# Editing a nanobody against ApaG

Our target is the Co2+/Mg2+ efflux protein ApaG from Flavobacteriia: MTRKTINNIKISVKTNFRDDVSDVNHGSYLYNYRIVIQNLGINEIQLLRRYWKIEHLNHGASIVSGEGVVGEQPILQQNEVFAYMSGCQMIAPIGRMSGYYTFKDLVTGEVFPVEIPAFQLVYPAIMN

Our starting nanobody, numbered sequentially along its chain: QVQLVETGGGSVQAGDSLTLSCAASERISSLDYMGWYRQVPGKEREPVAALLLFDDSINYADSVEGRFTISRDNAKNTMYLRMSSLKPEDTAVYYCAALALQSDERFYKYWGQGTQVTVSS

Predicted structure:
């Protein structure tokens, strides 16, 4: 759904509202997001860290950061792909996630950020 | 569990064409990624062609772009690699790979057994 390529790293995001486990009557809006990362560059790279800004409309924002994603720091050769799925609980019917990954070029040793394409998390009933 | 079976390898002359097939045990449309790799003895396995099913994009290694074409037939659950203008340096064992989300909500990478391609000058 949302995609961006920066420094020859392509990041694609698809989201899914979890109607099965959400409790909208108590302000619990759960989503899954699937992220696919592809190295379009020539040099081997490694994902080191993640940084997320999570905004809840009219309820503020929070930061989530740490090493890796889902317990991994994947290494990608040219055109290789890593994918993962994770969840996010929103306390508002409209929210937004944005951030970046920190990568290392394993040939040059350079460490650099790659922006994650920002995406909205919207409760489907509100979209009418 | 995704099972992958490569076929179509063999010995050819430089300049010839060859098409590899990778039959999958699951529907290709349910996978996030399929790709071709190759390995020369004594070297690491290297990616050759990538089919990102997540967004239907295709990418090739610089050394094969313009000569190799990846494609698929969803009805047969099969991915193909059409290799044209083959060179002796294309000699390798070719592997197909797939990335699939399993019931434990984790992604797993699956490999075929490999098929040998030999290109004589």
């Amino acid at each position: 759904m949302t995609r961006k390529t920066i420094n020859n790293i392509k990041i694609s995001v698809k989201t899914n509202f979890r109607d099965d486990v959400s409790d909208v009557n108590h302000g619990s809006y759960l989503y899954n997001y699937r992220i696919v990362i592809q190295n379009l560059g020539i040099n081997e790279i490694q994902l080191l860290r993640r940084y997320w800004k999570i905004e809840h409309l009219n309820h503020g924002a929070s930061i989530v950061s740490g090493e890796g994603v889902v317990g991994e720091q994947p290494i990608l050769q040219q055109n290789e792909v890593f994918a993962y799925m994770s969840g996010c609980q929103m306390i508002a019917p409209i929210g937004r996630m944005s951030g970046y990954y920190t990568f290392k070029d394993l040939v040059t040793g350079e460490v650099f950020p790659v922006e994650i394409p920002a995406f909205q998390l919207v409760y489907p009933a509100i979209m009418n | 569990q995704v099972q992958l079976v490569e076929t179509g390898g063999g010995s050819v002359q430089a300049g010839d064409s060859l098409t590899l097939s990778c039959a999958a045990s699951e529907r290709i449309s349910s996978l996030d990624y399929m790709g071709w790799y190759r390995q020369v003895p004594g070297k690491e396995r290297e990616p050759v062609a990538a089919l990102l099913l997540f967004d239907d994009s295709i990418n090739y290694a610089d050394s094969v772009e313009g000569r190799f074409t990846i494609s698929r037939d969803n009805a047969k659950n099969t991915m193909y690699l059409r290799m044209s203008s083959l060179k002796p340096e294309d000699t390798a064992v070719y592997y197909c790979a797939a990335l699939a989300l399993q019931s434990d909500e984790r992604f797993y990478k699956y490999w075929g057994q490999g098929t040998q391609v030999t290109v004589s000058s």

All structures here, and all judgments of whether an edit strengthens, weakens or preserves binding, are computed rather than measured.

## F107W

We begin in the binder's CDR3, where F107 rests against the target's A83 and Y84, and we enlarge it to tryptophan. Predicted affinity is far lower, so we keep the starting sequence as our parent. The variant cannot be placed reliably on the target, perhaps because the double ring needs too much room.

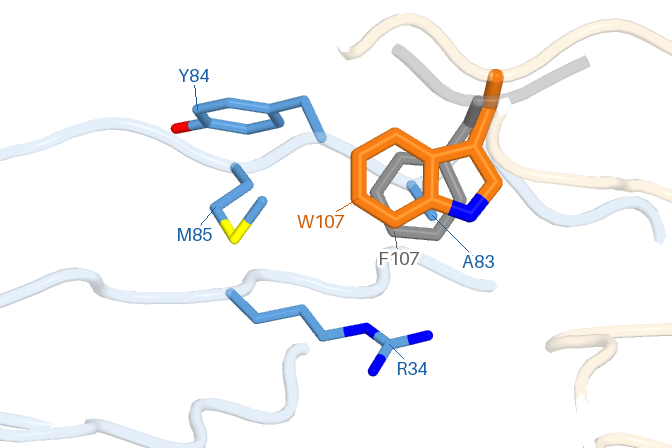
F107W beside target R34, A83, Y84 and M85, with the old side chain gray, the new one orange and target residues blue. The close-ups each come from a single predicted structure, whose polar contacts are dashed; the text counts only contacts that most of the models share.

## L52P

Over in CDR2, L52 touches the target's V36 and V81. With proline here, predicted affinity falls sharply. No dependable binding arrangement emerges. Proline restricts the backbone and removes its amide hydrogen, which may distort the loop.

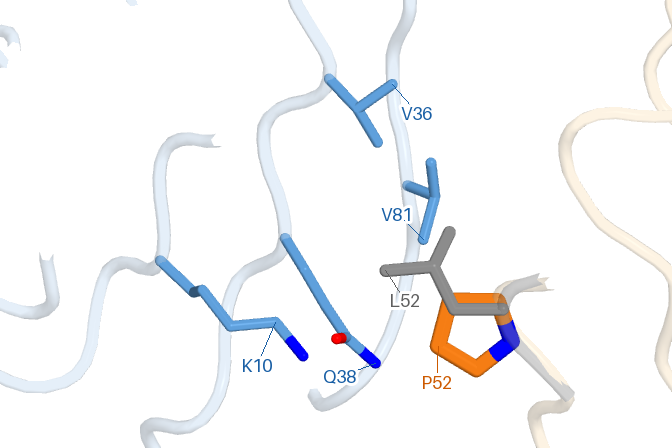
L52P with target K10, V36, Q38 and V81.

## Y108E

Now take CDR3's Y108, which has no lasting contact with the target, and make it glutamate. Predicted affinity is lower. The glutamate finds no partner either, although binder L99 gains contact with target V81. The contacts don't explain this loss.

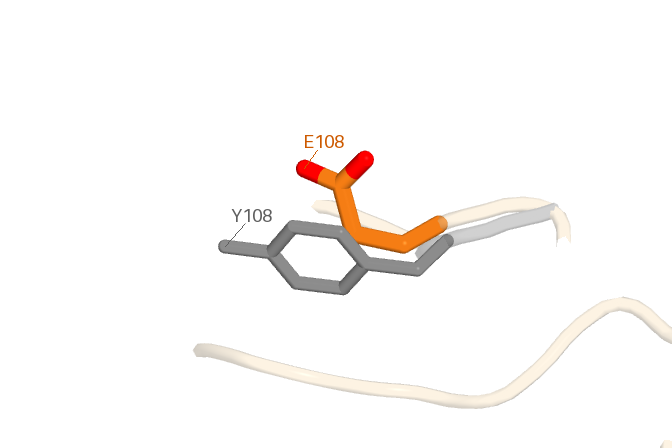
Y108E, with no target residue near enough to draw.

## L101Y

Also in CDR3, L101 leans on the target's M85. Swapping in tyrosine gives much lower predicted affinity. The modelled complex becomes uncertain, and my inference is that a rigid ring fits poorly where leucine sits.

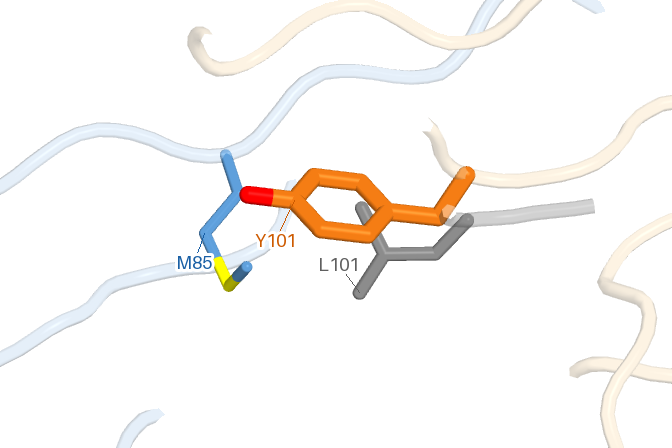
L101Y beside target M85.

## L52N

Let's return to the binder's L52, against target V36 and V81, and try asparagine. Predicted affinity is higher, and L52N enters the parent sequence.

The asparagine trades those hydrophobic contacts for a hydrogen bond to target Q38. Elsewhere, binder D32, A50 and L99 gain packing with target R34, N79 and V81, respectively. A compact amide probably suits the polar neighbor without constraining the backbone as proline would.

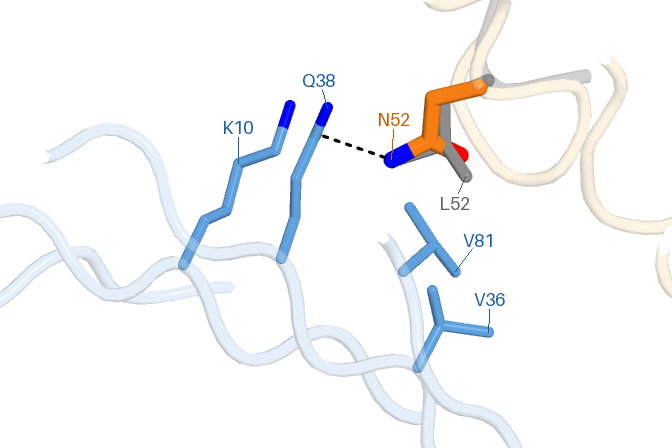
L52N with target K10, V36, Q38 and V81.

## F107P

In this parent, the binder's F107 touches target R34, A83 and Y84. We replace it with proline, and predicted affinity rises. F107P is carried forward.

Proline sits against target F82 and A83, while binder L101 now reaches target R34 and Y84. Binder N52 picks up target V81, though binder F54 loses its backbone hydrogen bond to target K14. Given the tryptophan result, a smaller ring may let CDR3 settle more closely.

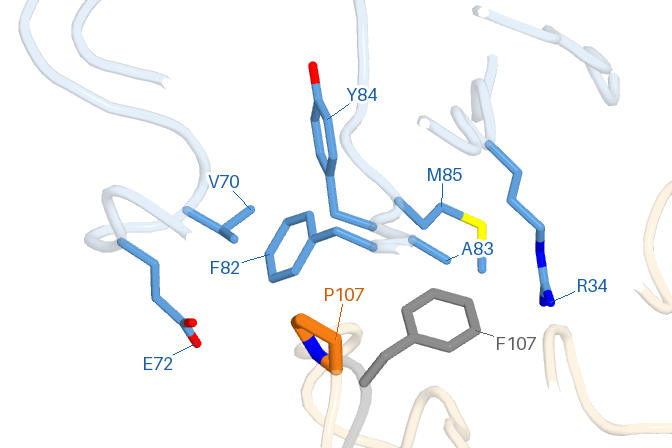
F107P with nearby target residues, including R34, F82, A83 and Y84.

## F54L

CDR2's F54 covers a broad patch of the target: M1, S12, V13, K14, R34 and V36. Change it to leucine, and predicted affinity is far lower. We no longer get a trustworthy complex. Leucine is hydrophobic too, but probably cannot replace a flat ring spread across these strands.

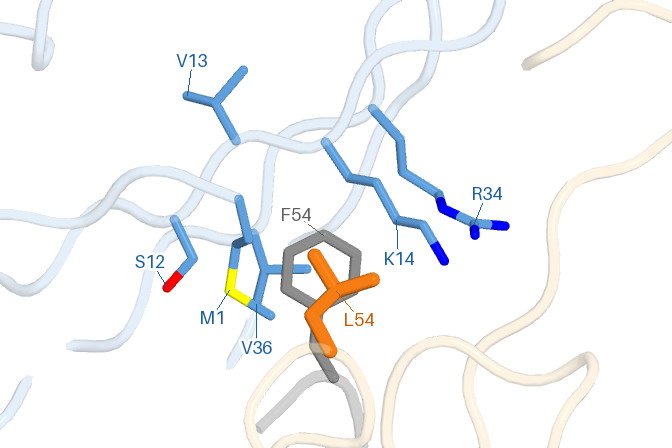
F54L among target M1, S12, V13, K14, R34 and V36.

## E105L

E105, in CDR3, lies against the target's M85, and this trial makes it leucine. Predicted affinity is essentially unchanged, so the parent keeps glutamate. Leucine makes the same contact, suggesting that neither the charge nor extra hydrophobicity contributes much.

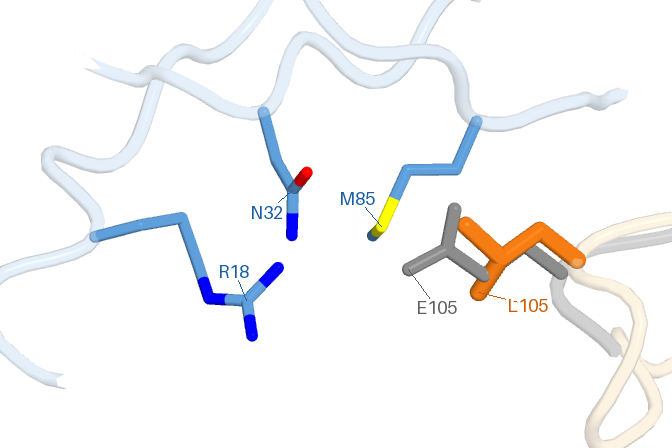
E105L with target R18, N32 and M85.

## L101P

The binder's L101 now touches target R34, Y84 and M85. Putting proline there lowers predicted affinity greatly. Of those partners only R34 remains, and binder N52, D55 and L99 lose target V81, M1 and F82, respectively. Proline likely lacks leucine's reach and may also bend the loop.

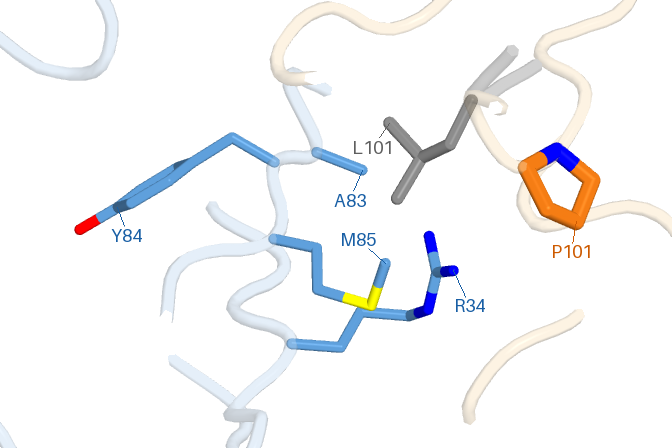
L101P with target R34, A83, Y84 and M85.

## L101R

What about arginine for that same leucine, beside target R34, Y84 and M85? Predicted affinity comes out lower. The arginine touches only R34, bringing positive charges together. Binder E105 gains target V70, but binder N52 loses target V81 and binder L99 loses target A83. Repulsion may contribute, although the tyrosine and proline results suggest that leucine's shape matters too.

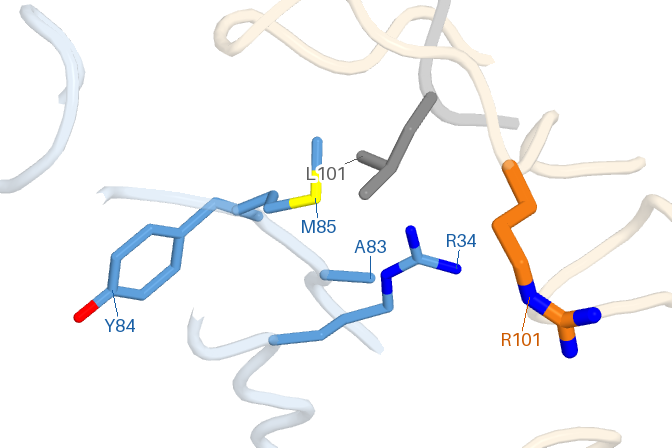
L101R with target R34, A83, Y84 and M85.

## L99A

Nearby in CDR3, L99 lies along the target strand at V81, F82 and A83. Trimming it to alanine leaves predicted affinity much lower. Alanine holds no persistent contact, and binder P107 also loses target A83. A methyl group seems too short to fill this space.

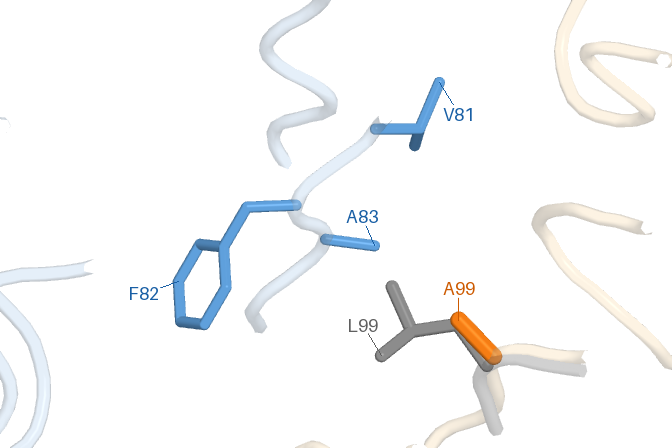
L99A facing target V81, F82 and A83.

## L99I

Isoleucine offers the same volume as the binder's L99, our contact with target V81, F82 and A83. Predicted affinity is lower with this edit. Only the V81 contact survives. Binder F54 regains its backbone bond to target K14, while binder N52 loses target V81. So size alone seems insufficient: branching next to the backbone probably shortens the useful reach.

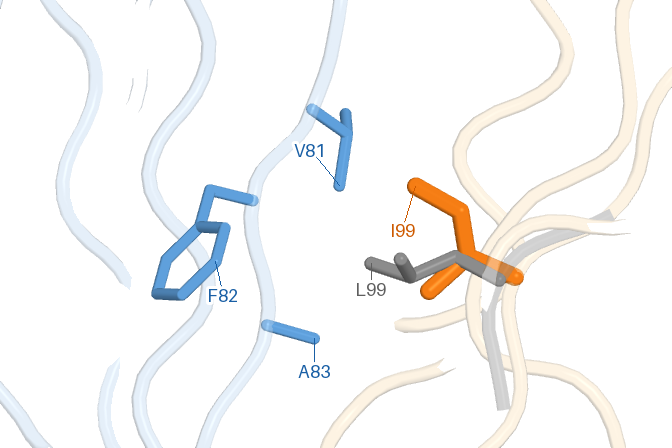
L99I facing target V81, F82 and A83.

## Y33L

We move to CDR1, where Y33 rests on the target's V81, and substitute leucine. Predicted affinity drops steeply. The variant has no well-defined position on the target, which suggests that tyrosine supplies more than a hydrophobic surface.

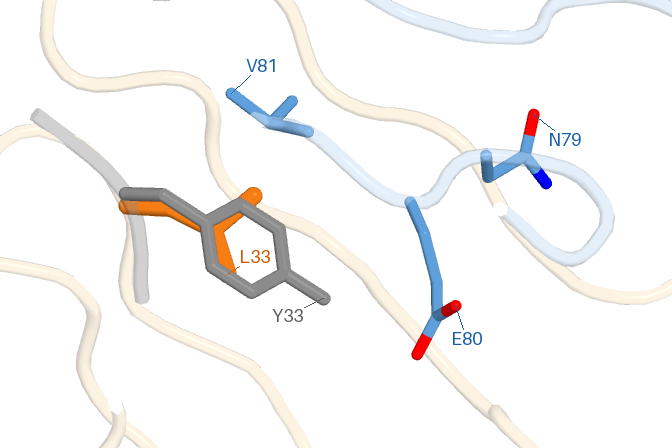
Y33L near target N79, E80 and V81.

## Y33T

Threonine gives us a small, hydroxyl-bearing replacement for the binder's Y33 next to target V81. The result is far lower predicted affinity. How the proteins would meet is unclear. A hydroxyl on so short a side chain apparently cannot stand in for the ring.

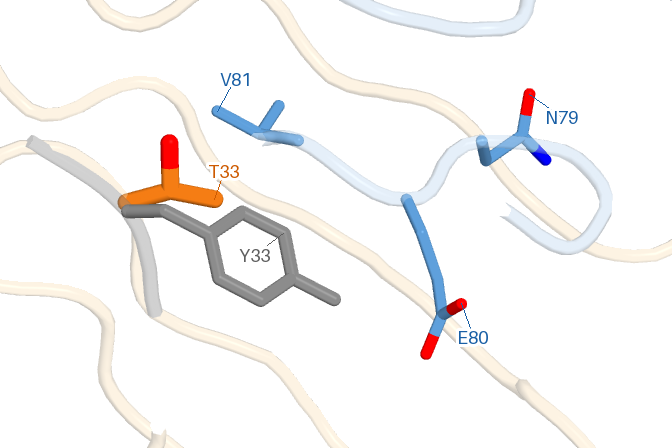
Y33T laid onto the parent's pose, near target N79, E80 and V81.

## F54W

Back at the binder's F54, spanning target M1, S12, V13, K14, R34 and V36, we try tryptophan. Predicted affinity is lower than the parent's.

Tryptophan keeps those contacts and adds target I35. However, binder N59 loses its hydrogen bond to target Q38, and binder N52 and D55 lose target V81 and M1. An aromatic ring seems to suit this patch, but the larger one may displace its CDR2 neighbors.

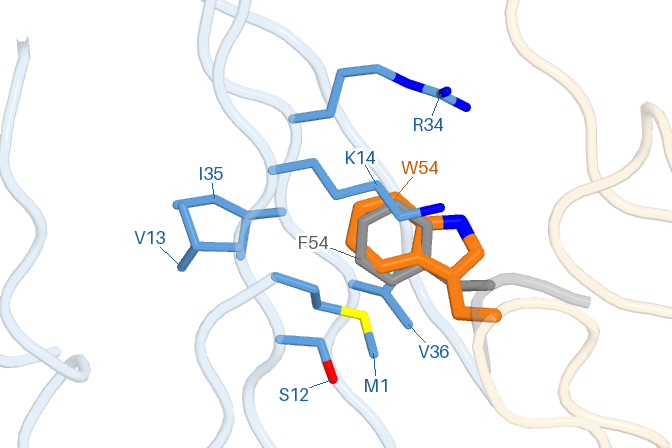
F54W among target M1, S12, V13, K14, R34, I35 and V36.

## E105G

Here we remove the side chain of the binder's E105, which touches target M85. With glycine, predicted affinity is higher, and E105G joins the parent sequence.

Glycine forms a backbone-to-backbone hydrogen bond with M85. Binder L101 gains target A83, binder R106 reaches target V70, and binder F54 recovers its backbone bond to target K14. Since glutamate and leucine fare alike, the likely benefit is a backbone free to approach the target strand.

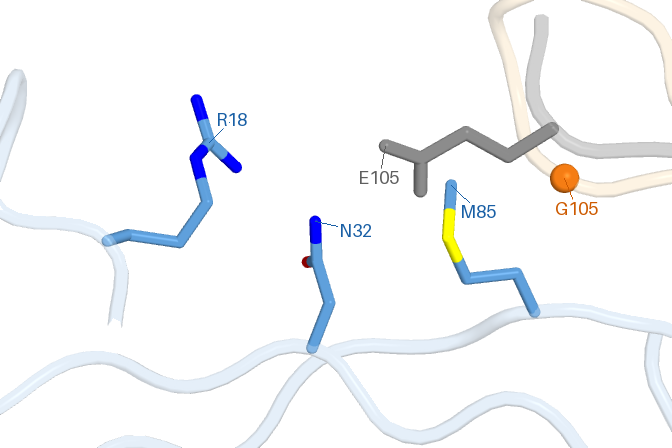
E105G with target R18, N32 and M85.

## Y33R

In this trial the binder's Y33, against target V81, becomes arginine. Predicted affinity is much lower, and the edit is dropped. No convincing complex is modelled. Together with leucine and threonine, this points to a need for tyrosine's shape, though the contacts don't show exactly why.

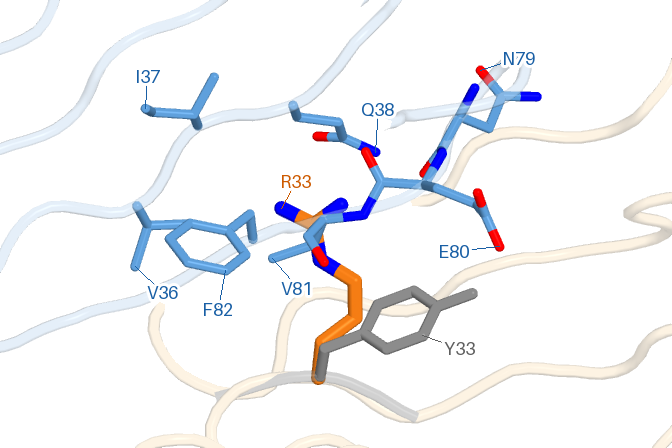
Y33R laid onto the parent's pose, with target residues including Q38, E80 and V81.

## What this target wants from a binder

The best design carries L52N+F107P+E105G. Its predicted affinity is far higher than the starting nanobody's, and its interface is modelled with confidence.

Here is its sequence: QVQLVETGGGSVQAGDSLTLSCAASERISSLDYMGWYRQVPGKEREPVAALNLFDDSINYADSVEGRFTISRDNAKNTMYLRMSSLKPEDTAVYYCAALALQSDGRPYKYWGQGTQVTVSS

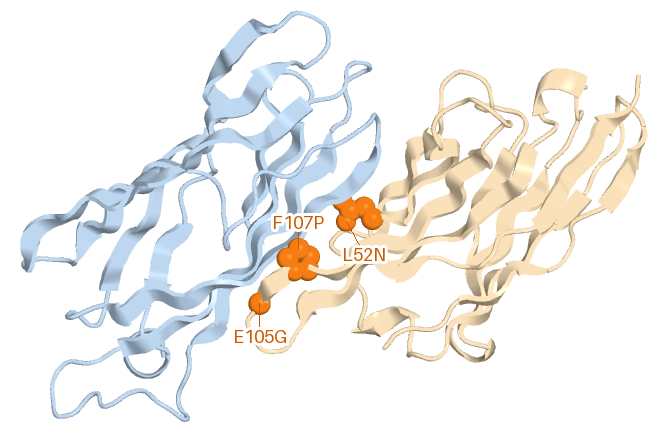
The final complex, with the target pale blue, the binder pale orange and the changed side chains as orange spheres.

So what do the predictions favor? Along the target strand from V81 to M85, they favor tyrosine at binder position 33 and leucines at 99 and 101. The surrounding CDR3 does best with compact residues: proline at 107 against target F82 and A83, and glycine at 105 for backbone pairing with target M85.

In CDR2, they favor phenylalanine at 54, spread over target S12 to K14, R34 and V36, and asparagine at 52 to bond with target Q38.

Polar contacts complete the modelled interface, although no trial edits these residues. Binder D32 pairs with target R34, binder D55 with target R3 and K10, and binder K109 with target E80. Binder Y37, S57, N59 and Y60 hydrogen-bond to target E80, K10, Q38 and N79, respectively.

The predictions argue against larger rings at binder positions 54 and 107, tyrosine or proline at 101, proline at 52, and positive charge at 101 beside target R34. They also discourage shortening or reshaping binder L99, giving up the aromatic rings at 33 and 54, and putting glutamate at 108, even though that position makes no lasting contact with the target.